A phenylalanine at the very end of the chain is the most distinctive residue of this site on acetolactate synthase from Rhodobacterales. It lies near a tryptophan and a sheet that displays both arginines and hydrophobic side chains. The binder is a helical minibinder of 94 residues. All structures and outcomes here come from computational prediction, not measurement, and real binding may differ.

Target: MAPAPALYATTAVDAIRTPSGLTVTFHDVVTDAPGLGLAYRFRFVAPDLDPAADYVTTEADLVWLCHAFALPRLAEIGPAPDRIMISLADRPVPFGETAPEAVQFFEAYALQGTECVWQGF

Starting binder: MSALLEELKKVLDEAVETGDFDKFLDLLKEAYEEDPAYLKEMLFYHFKVGGTAEEKGDVQKIDNTVQLLPKISAVFGLSKSEIKEIKREYIKSQ

Predicted structure:
């Protein structure tokens, strides 16, 4: 008796659950080095992202993604970056393409030891 | 919208392109002496410019806009928590 399709389904989903309960998937990382130095831009998709949600909640998810997802993976990408950018969008958007219908949020962090420190900026 | 606010936005737009904020900071200091509300108005505009650059993937403009807030913080004595609260207000206003 063959196993149910459930084994197949568990290998197809690579979702992350944030502290607010938002389900996100990692989309990609973009590396660039503008004038301030090396930046790694970790980009995530969350179909249920709500533009009306309190920003305190959304920002907490963004900094959490920096600590929980980005920091442990830095060595796999390359040299230690000067900045980590986290983006969260309700749909996949190719980097550099304008998508005015997409809900998107972004934050910048400096890497200080093992900490993502808000640049804000 | 005052003429000074329009000039501040124009000078900030130029500064974001070049990464040189000296002219903008000088003008913002003068505007602040006339009316402290200019500082908050320009922080709102800065968050708008930064968000637009992020959406377009303009990595140099993103980099330049990230550089500005520490400079504003130093000039006006704003803490990071004060600036974050202003950003929360900006997001709510959108």

The binder meets the target with its third, fourth and fifth helices. Each mutant is built on and compared with the reference, the best design so far, which is initially the starting binder. Swaps always refer to binder residues.

## D63W+V66F+K84F

Binder D63 rests on target P34 and L36, hydrogen-bonds to the L36 backbone and pairs with R83. Binder V66 touches target A108 and F121, while K84 pairs with target E59 and lies on W118. Making all three aromatic ranks far worse, and no reliable pose emerges. Lost charge pairs and added bulk are both plausible causes.

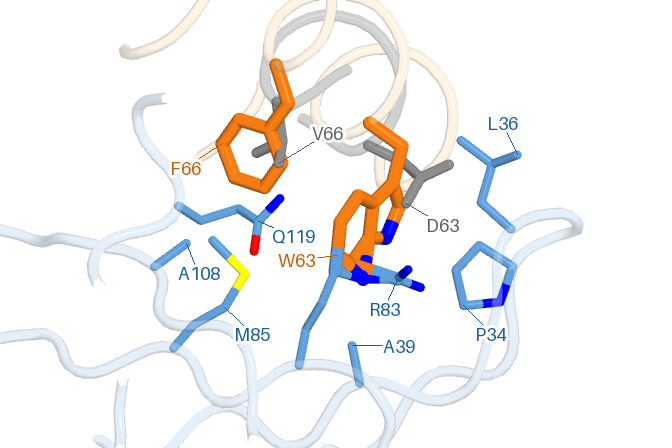
D63W and V66F near target P34, L36, R83 and A108, with old side chains gray, new ones orange and target residues blue. These views use one predicted model apiece and draw its polar contacts as dashes; the description keeps to bonds found in a majority of the models.

## D63Y+Q67N+K87A

This mutant replaces D63 along with Q67, which leans on target L36, and K87, which pairs with target E107. Predicted binding is much weaker, with no convincing placement of the binder. Salt bridges are removed from both the fourth and fifth helices, and either loss could matter.

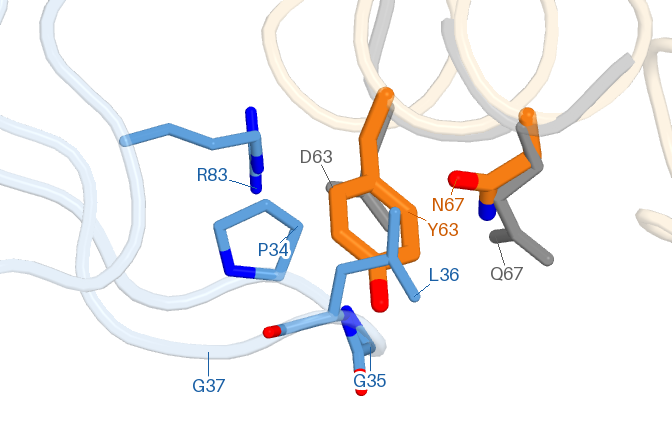
D63Y and Q67N, laid onto the earlier pose, beside target P34, L36 and R83.

## F47R+E54V+Q60L

Binder F47 grazes target G120, E54 lies against F106, and Q60 only brushes P34 and G35. The combination is computed to be unfavorable. R47 gains a salt bridge to target E107 and contacts with G120 and F121, V54 stays on F106, and L60 finds no steady partner. But the binder shifts, and its D63 trades target R83 for R41, so the new contacts may come at the cost of a better seating.

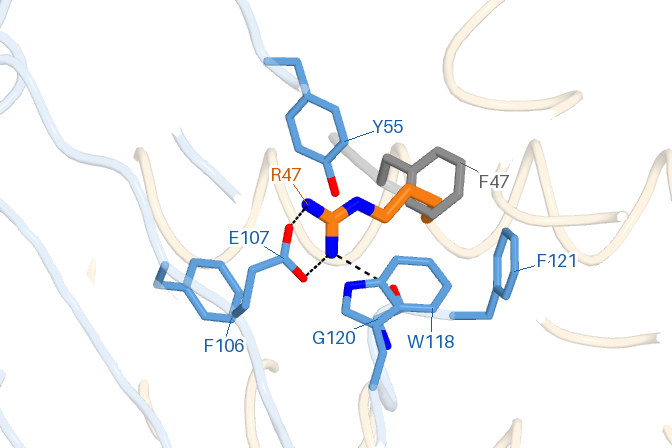
F47R near target E107, G120 and F121.

## V66I+E85K

Binder V66 sits against target A108 and F121, whereas E85 has no steady contact. This mutant ranks better and becomes the reference. I66 keeps both partners and also reaches target L36, R83 and M85, suggesting that its extra carbon fills spare room. K85 still stays clear of the target, though an effect through charge or helix stability cannot be excluded.

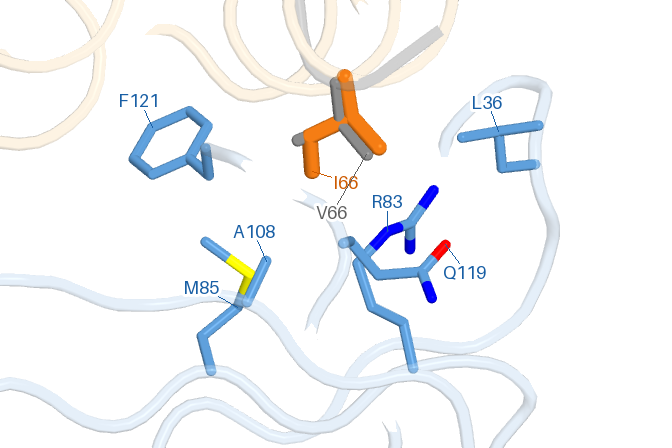
V66I among target L36, R83, M85, A108 and F121.

## E54D+K56R

In the new reference, binder E54 pairs with target R41 and lies on F106 and F121, while K56 skims G96 and T98. Although both swaps conserve charge, predicted binding is weaker. D54 holds R41 and F106 but misses F121, binder E55 leaves F106, and R56 remains peripheral. The shorter acid may cover the aromatic rings less well.

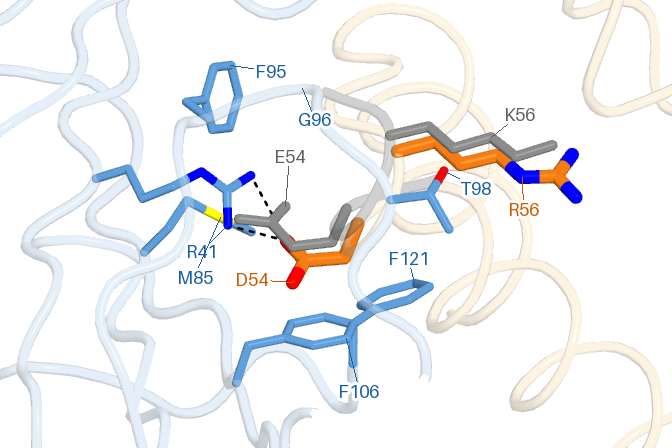
E54D and K56R with target R41, G96, T98, F106 and F121.

## E55Y+I62W

Binder E55 rests on target F106, and I62 on F121. With aromatics at both positions, the design ranks far worse. The new tyrosine has no steady contact, while W62 spreads over target M85, F106, E107 and A108. The pose moves, separating binder E54 from target R41 and binder D63 from L36, perhaps because the indole needs more room than the original seating allows.

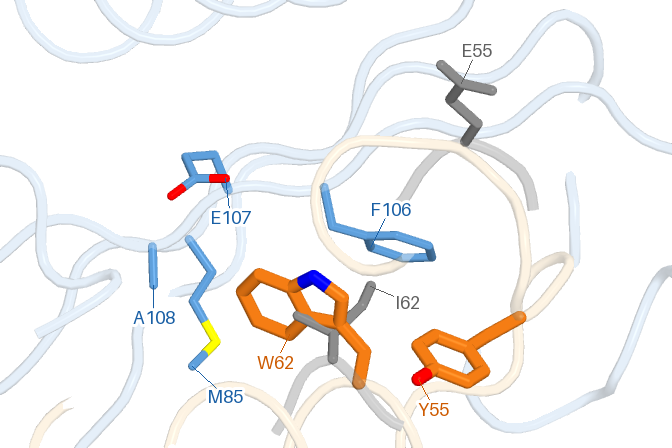
I62W and E55Y by target M85, F106, E107 and A108, with the old binder laid onto the new pose.

## E54V+G57V

Here the binder gives up E54, the partner of target R41, and G57, a loop residue that grazes target F95 and G96. The pair is computed to be strongly unfavorable, and the binder cannot be placed with confidence. V54 permitted a pose in an earlier mutant, which casts suspicion on position 57, where the turn may need glycine's flexibility.

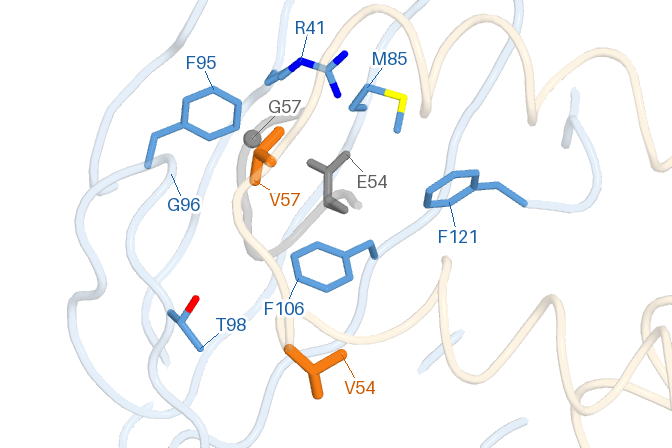
E54V and G57V, laid onto the earlier pose, near target R41, F95, G96 and F106.

## F47Y

This swap adds a hydroxyl to binder F47, which now lies on target F121. The ranking is essentially unchanged, and the reference stays. Y47 only brushes target W118 and G120. Binder V59 picks up target P34 and R41 while E54 loses its R41 bridge, so gains and losses may cancel.

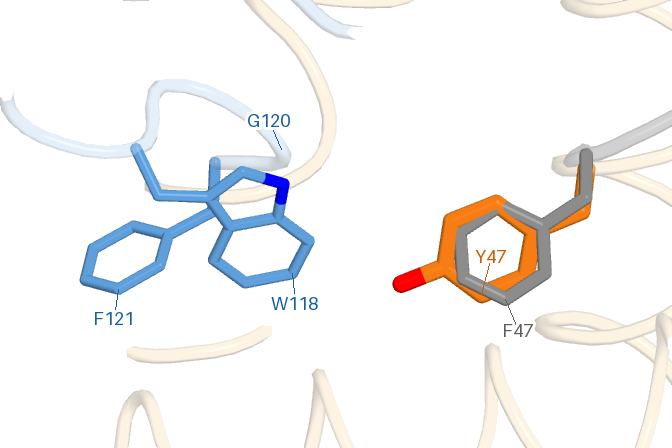
F47Y beside target W118, G120 and F121.

## E54K+D63Q+K87E

Binder E54, D63 and K87 pair with target R41, R83 and E107, respectively. Reversing two charges and neutralizing the other makes predicted binding far weaker. No trustworthy pose remains. In the old arrangement, K54 and E87 would each face a like charge, so repulsion is a reasonable explanation.

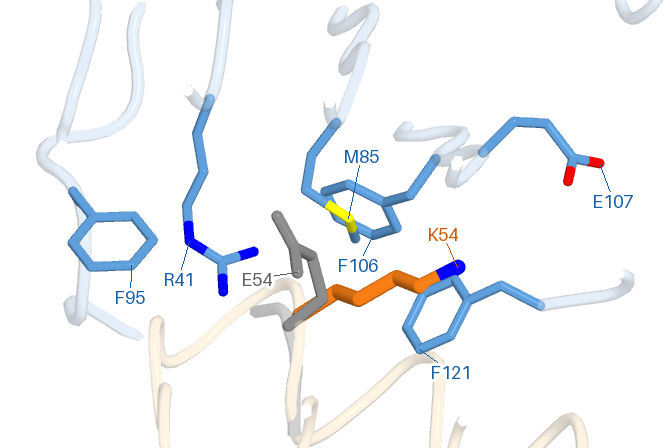
E54K, laid onto the earlier pose, near target R41, F106 and F121.

## G57S+I62T+L69E

Binder G57 skims target F95 and G96, I62 touches F121, and L69 covers G120. This more polar mutant ranks much worse and has no dependable pose. E69 would put an acid near the target's terminal carboxylate, but the altered turn or the polar threonine could equally be responsible.

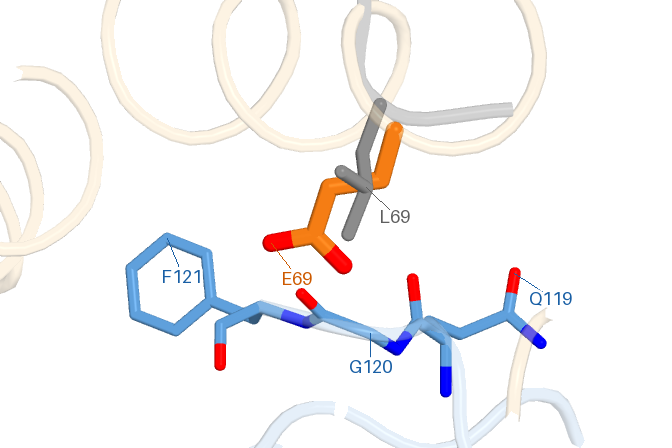
L69E, laid onto the earlier pose, next to target Q119, G120 and F121.

## L69S+I83A+K84R

Binder L69 lies on target G120, and both I83 and K84 lie on W118. The swaps are computed to be favorable together, and all are carried into a new reference. S69 and A83 now touch target F121, as do binder L43 and I72, while R84 keeps W118 and forms a salt bridge with target E59. Smaller side chains may let the target's tail settle closer, although no swap is tested alone.

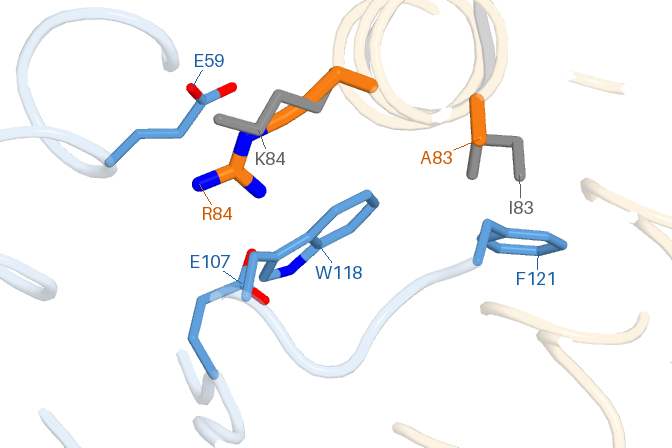
K84R and I83A with target E59, W118 and F121.

## I62V

Binder I62 now makes only glancing contact with target R41 and M85. Trimming it to valine gives stronger predicted binding, and this mutant takes over as the reference. Target F121 comes to rest on binder V62, E54, T65 and I66, leaving L43, S69 and I72. Removing a methyl group apparently opens a better berth for the ring.

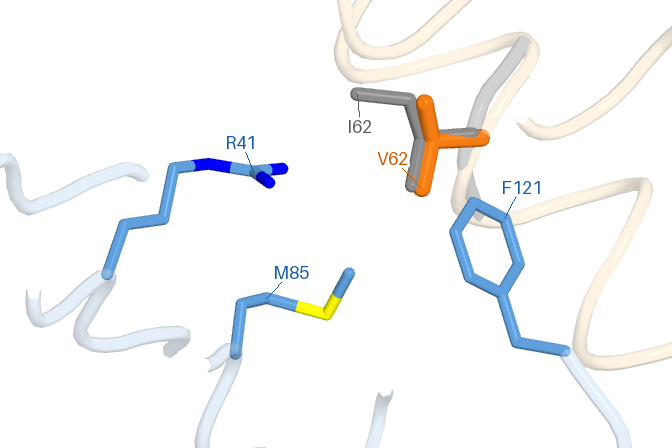
I62V near target R41, M85 and F121.

## F47I+Q60H

Binder F47 touches target F121, and Q60 sits at the fringe of P34 and G35. The mutant ranks far worse. I47 still reaches F121, but that ring moves from binder E54 and V62 toward L43 and H46, and H60 has no steady partner. Losing the flat side chain at 47 may reshape the ring's berth.

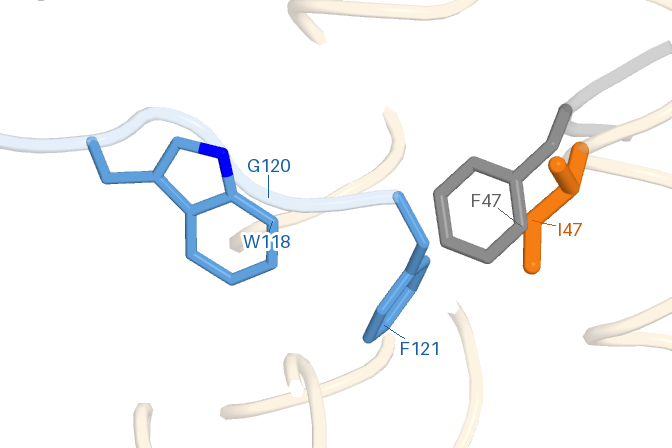
F47I beside target W118, G120 and F121.

## V59T

Binder V59 lies between target D32 and F95. Threonine leaves predicted binding about the same, so valine is retained. T59 has the same partners, and its similar branched shape probably suffices at this partly polar spot.

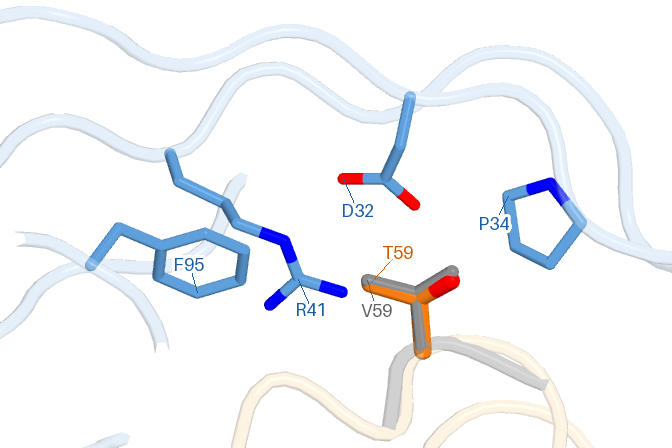
V59T among target D32, P34, R41 and F95.

## E54L+D63N

Binder E54 pairs with target R41, while D63 pairs with R83 and hydrogen-bonds to the backbone of G35 and L36. Neutralizing both is computed to be highly unfavorable, leaving no credible pose. Asparagine nearly matches aspartate in shape, which points toward charge, though the leucine may share the blame.

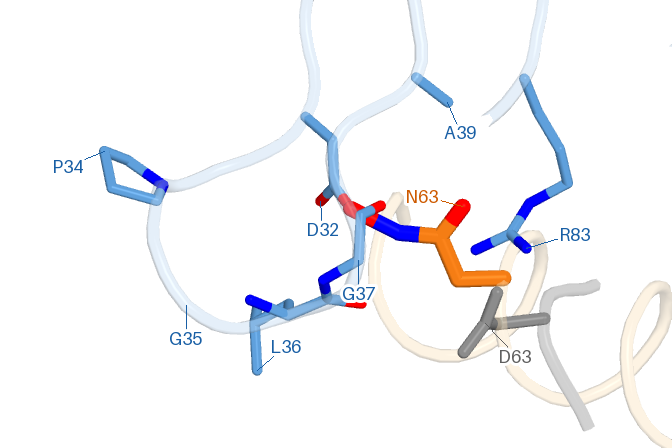
D63N near target P34, G35, L36 and R83.

## Q60K+I66L

Binder Q60 hardly reaches target P34 and G35, whereas I66 sits against R83, A108 and F121. Predicted binding is much weaker. K60 makes no steady contact, and L66 touches target M85 and A108 but loses R83 and F121. The F121 ring also leaves binder E54 and V62, suggesting that leucine's different branching fits poorly.

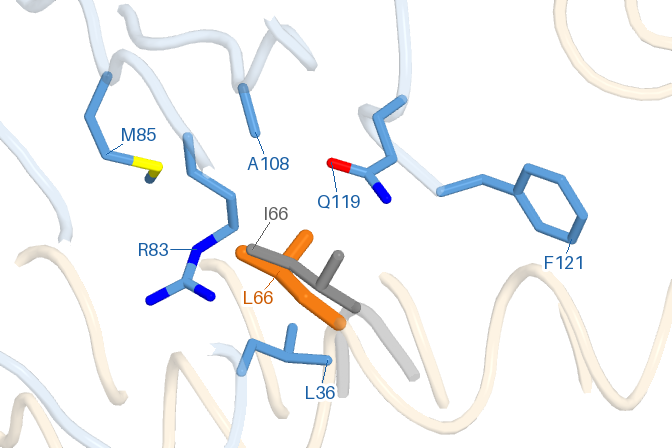
I66L among target R83, M85, A108 and F121.

## D63Y

This mutant changes only binder D63, the link to target R83 and the loop from P34 to L36. It ranks far worse, with no reliable pose. One swap here is therefore enough to undo the modelled complex, probably because tyrosine is both uncharged and too large to tuck against the loop.

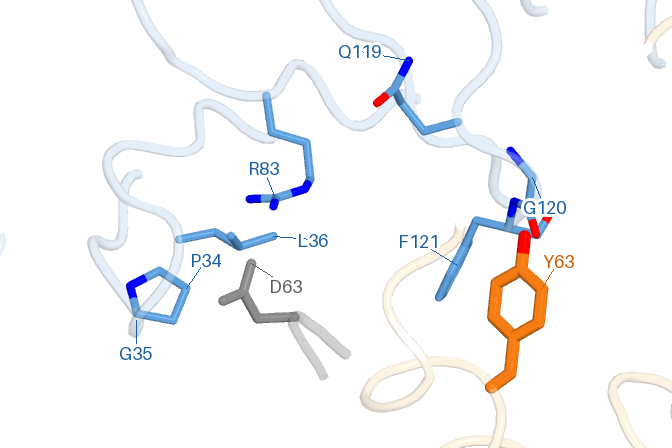
D63Y, laid onto the earlier pose, beside target P34, G35, L36 and R83.

## I66L+R84Q

Binder I66 contacts target R83, A108 and F121, and R84 lies on W118 while pairing with target E59. The result is computed to be very unfavorable. L66 again touches only M85 and A108, Q84 keeps W118 without the salt bridge, and the pose shifts, parting binder E54 from target R41. The repeated pattern implicates leucine, although it never appears alone.

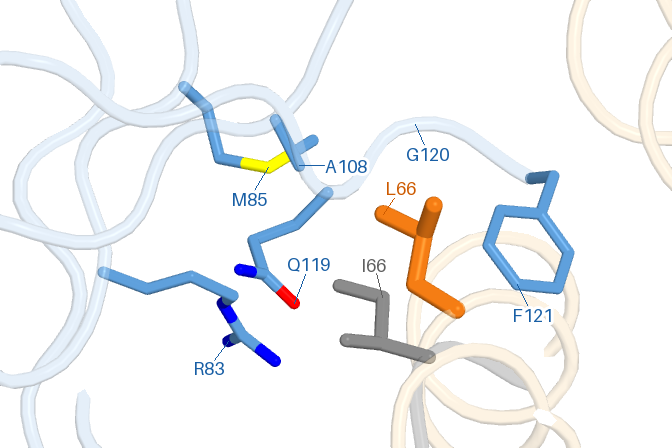
I66L near target R83, M85, A108 and F121.

## What the target wants

The best design is the I62V mutant, which carries I62V+V66I+L69S+I83A+K84R+E85K relative to the start. It ranks far better than the starting binder, and its interface is predicted with confidence.

Final binder: MSALLEELKKVLDEAVETGDFDKFLDLLKEAYEEDPAYLKEMLFYHFKVGGTAEEKGDVQKVDNTIQLSPKISAVFGLSKSEARKIKREYIKSQ

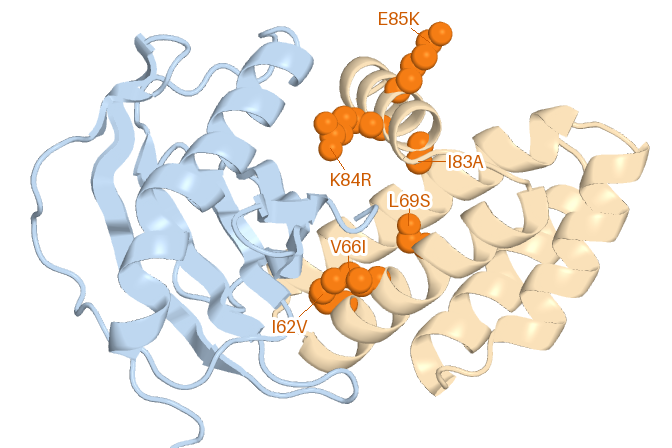
The final complex, with the target pale blue, the binder pale orange and side chains that differ from the start as orange spheres.

The predictions favor a binder that cradles target F121 with F47, E54, V62, T65 and I66. Valine suits position 62 better than isoleucine, the only gain traced to a single swap, and isoleucine appears to suit 66. Small residues at 69 and 83, beside target G120 and W118, were part of a favorable combination.

Around this core, the predictions favor complementary charges. Binder D63 is the best-supported anchor, engaging target R83 and the backbone of G35 and L36. Binder E54 meets target R41, K87 meets E107, and R84 and R88 meet target E59. Tyrosine at 47 and threonine at 59 were tolerated on the backgrounds tested.

The predictions argue against tyrosine at 63 and, less directly because the swaps came in groups, against large aromatics at 62 or 66, leucine at 66, replacing G57, and removing or reversing the paired charges.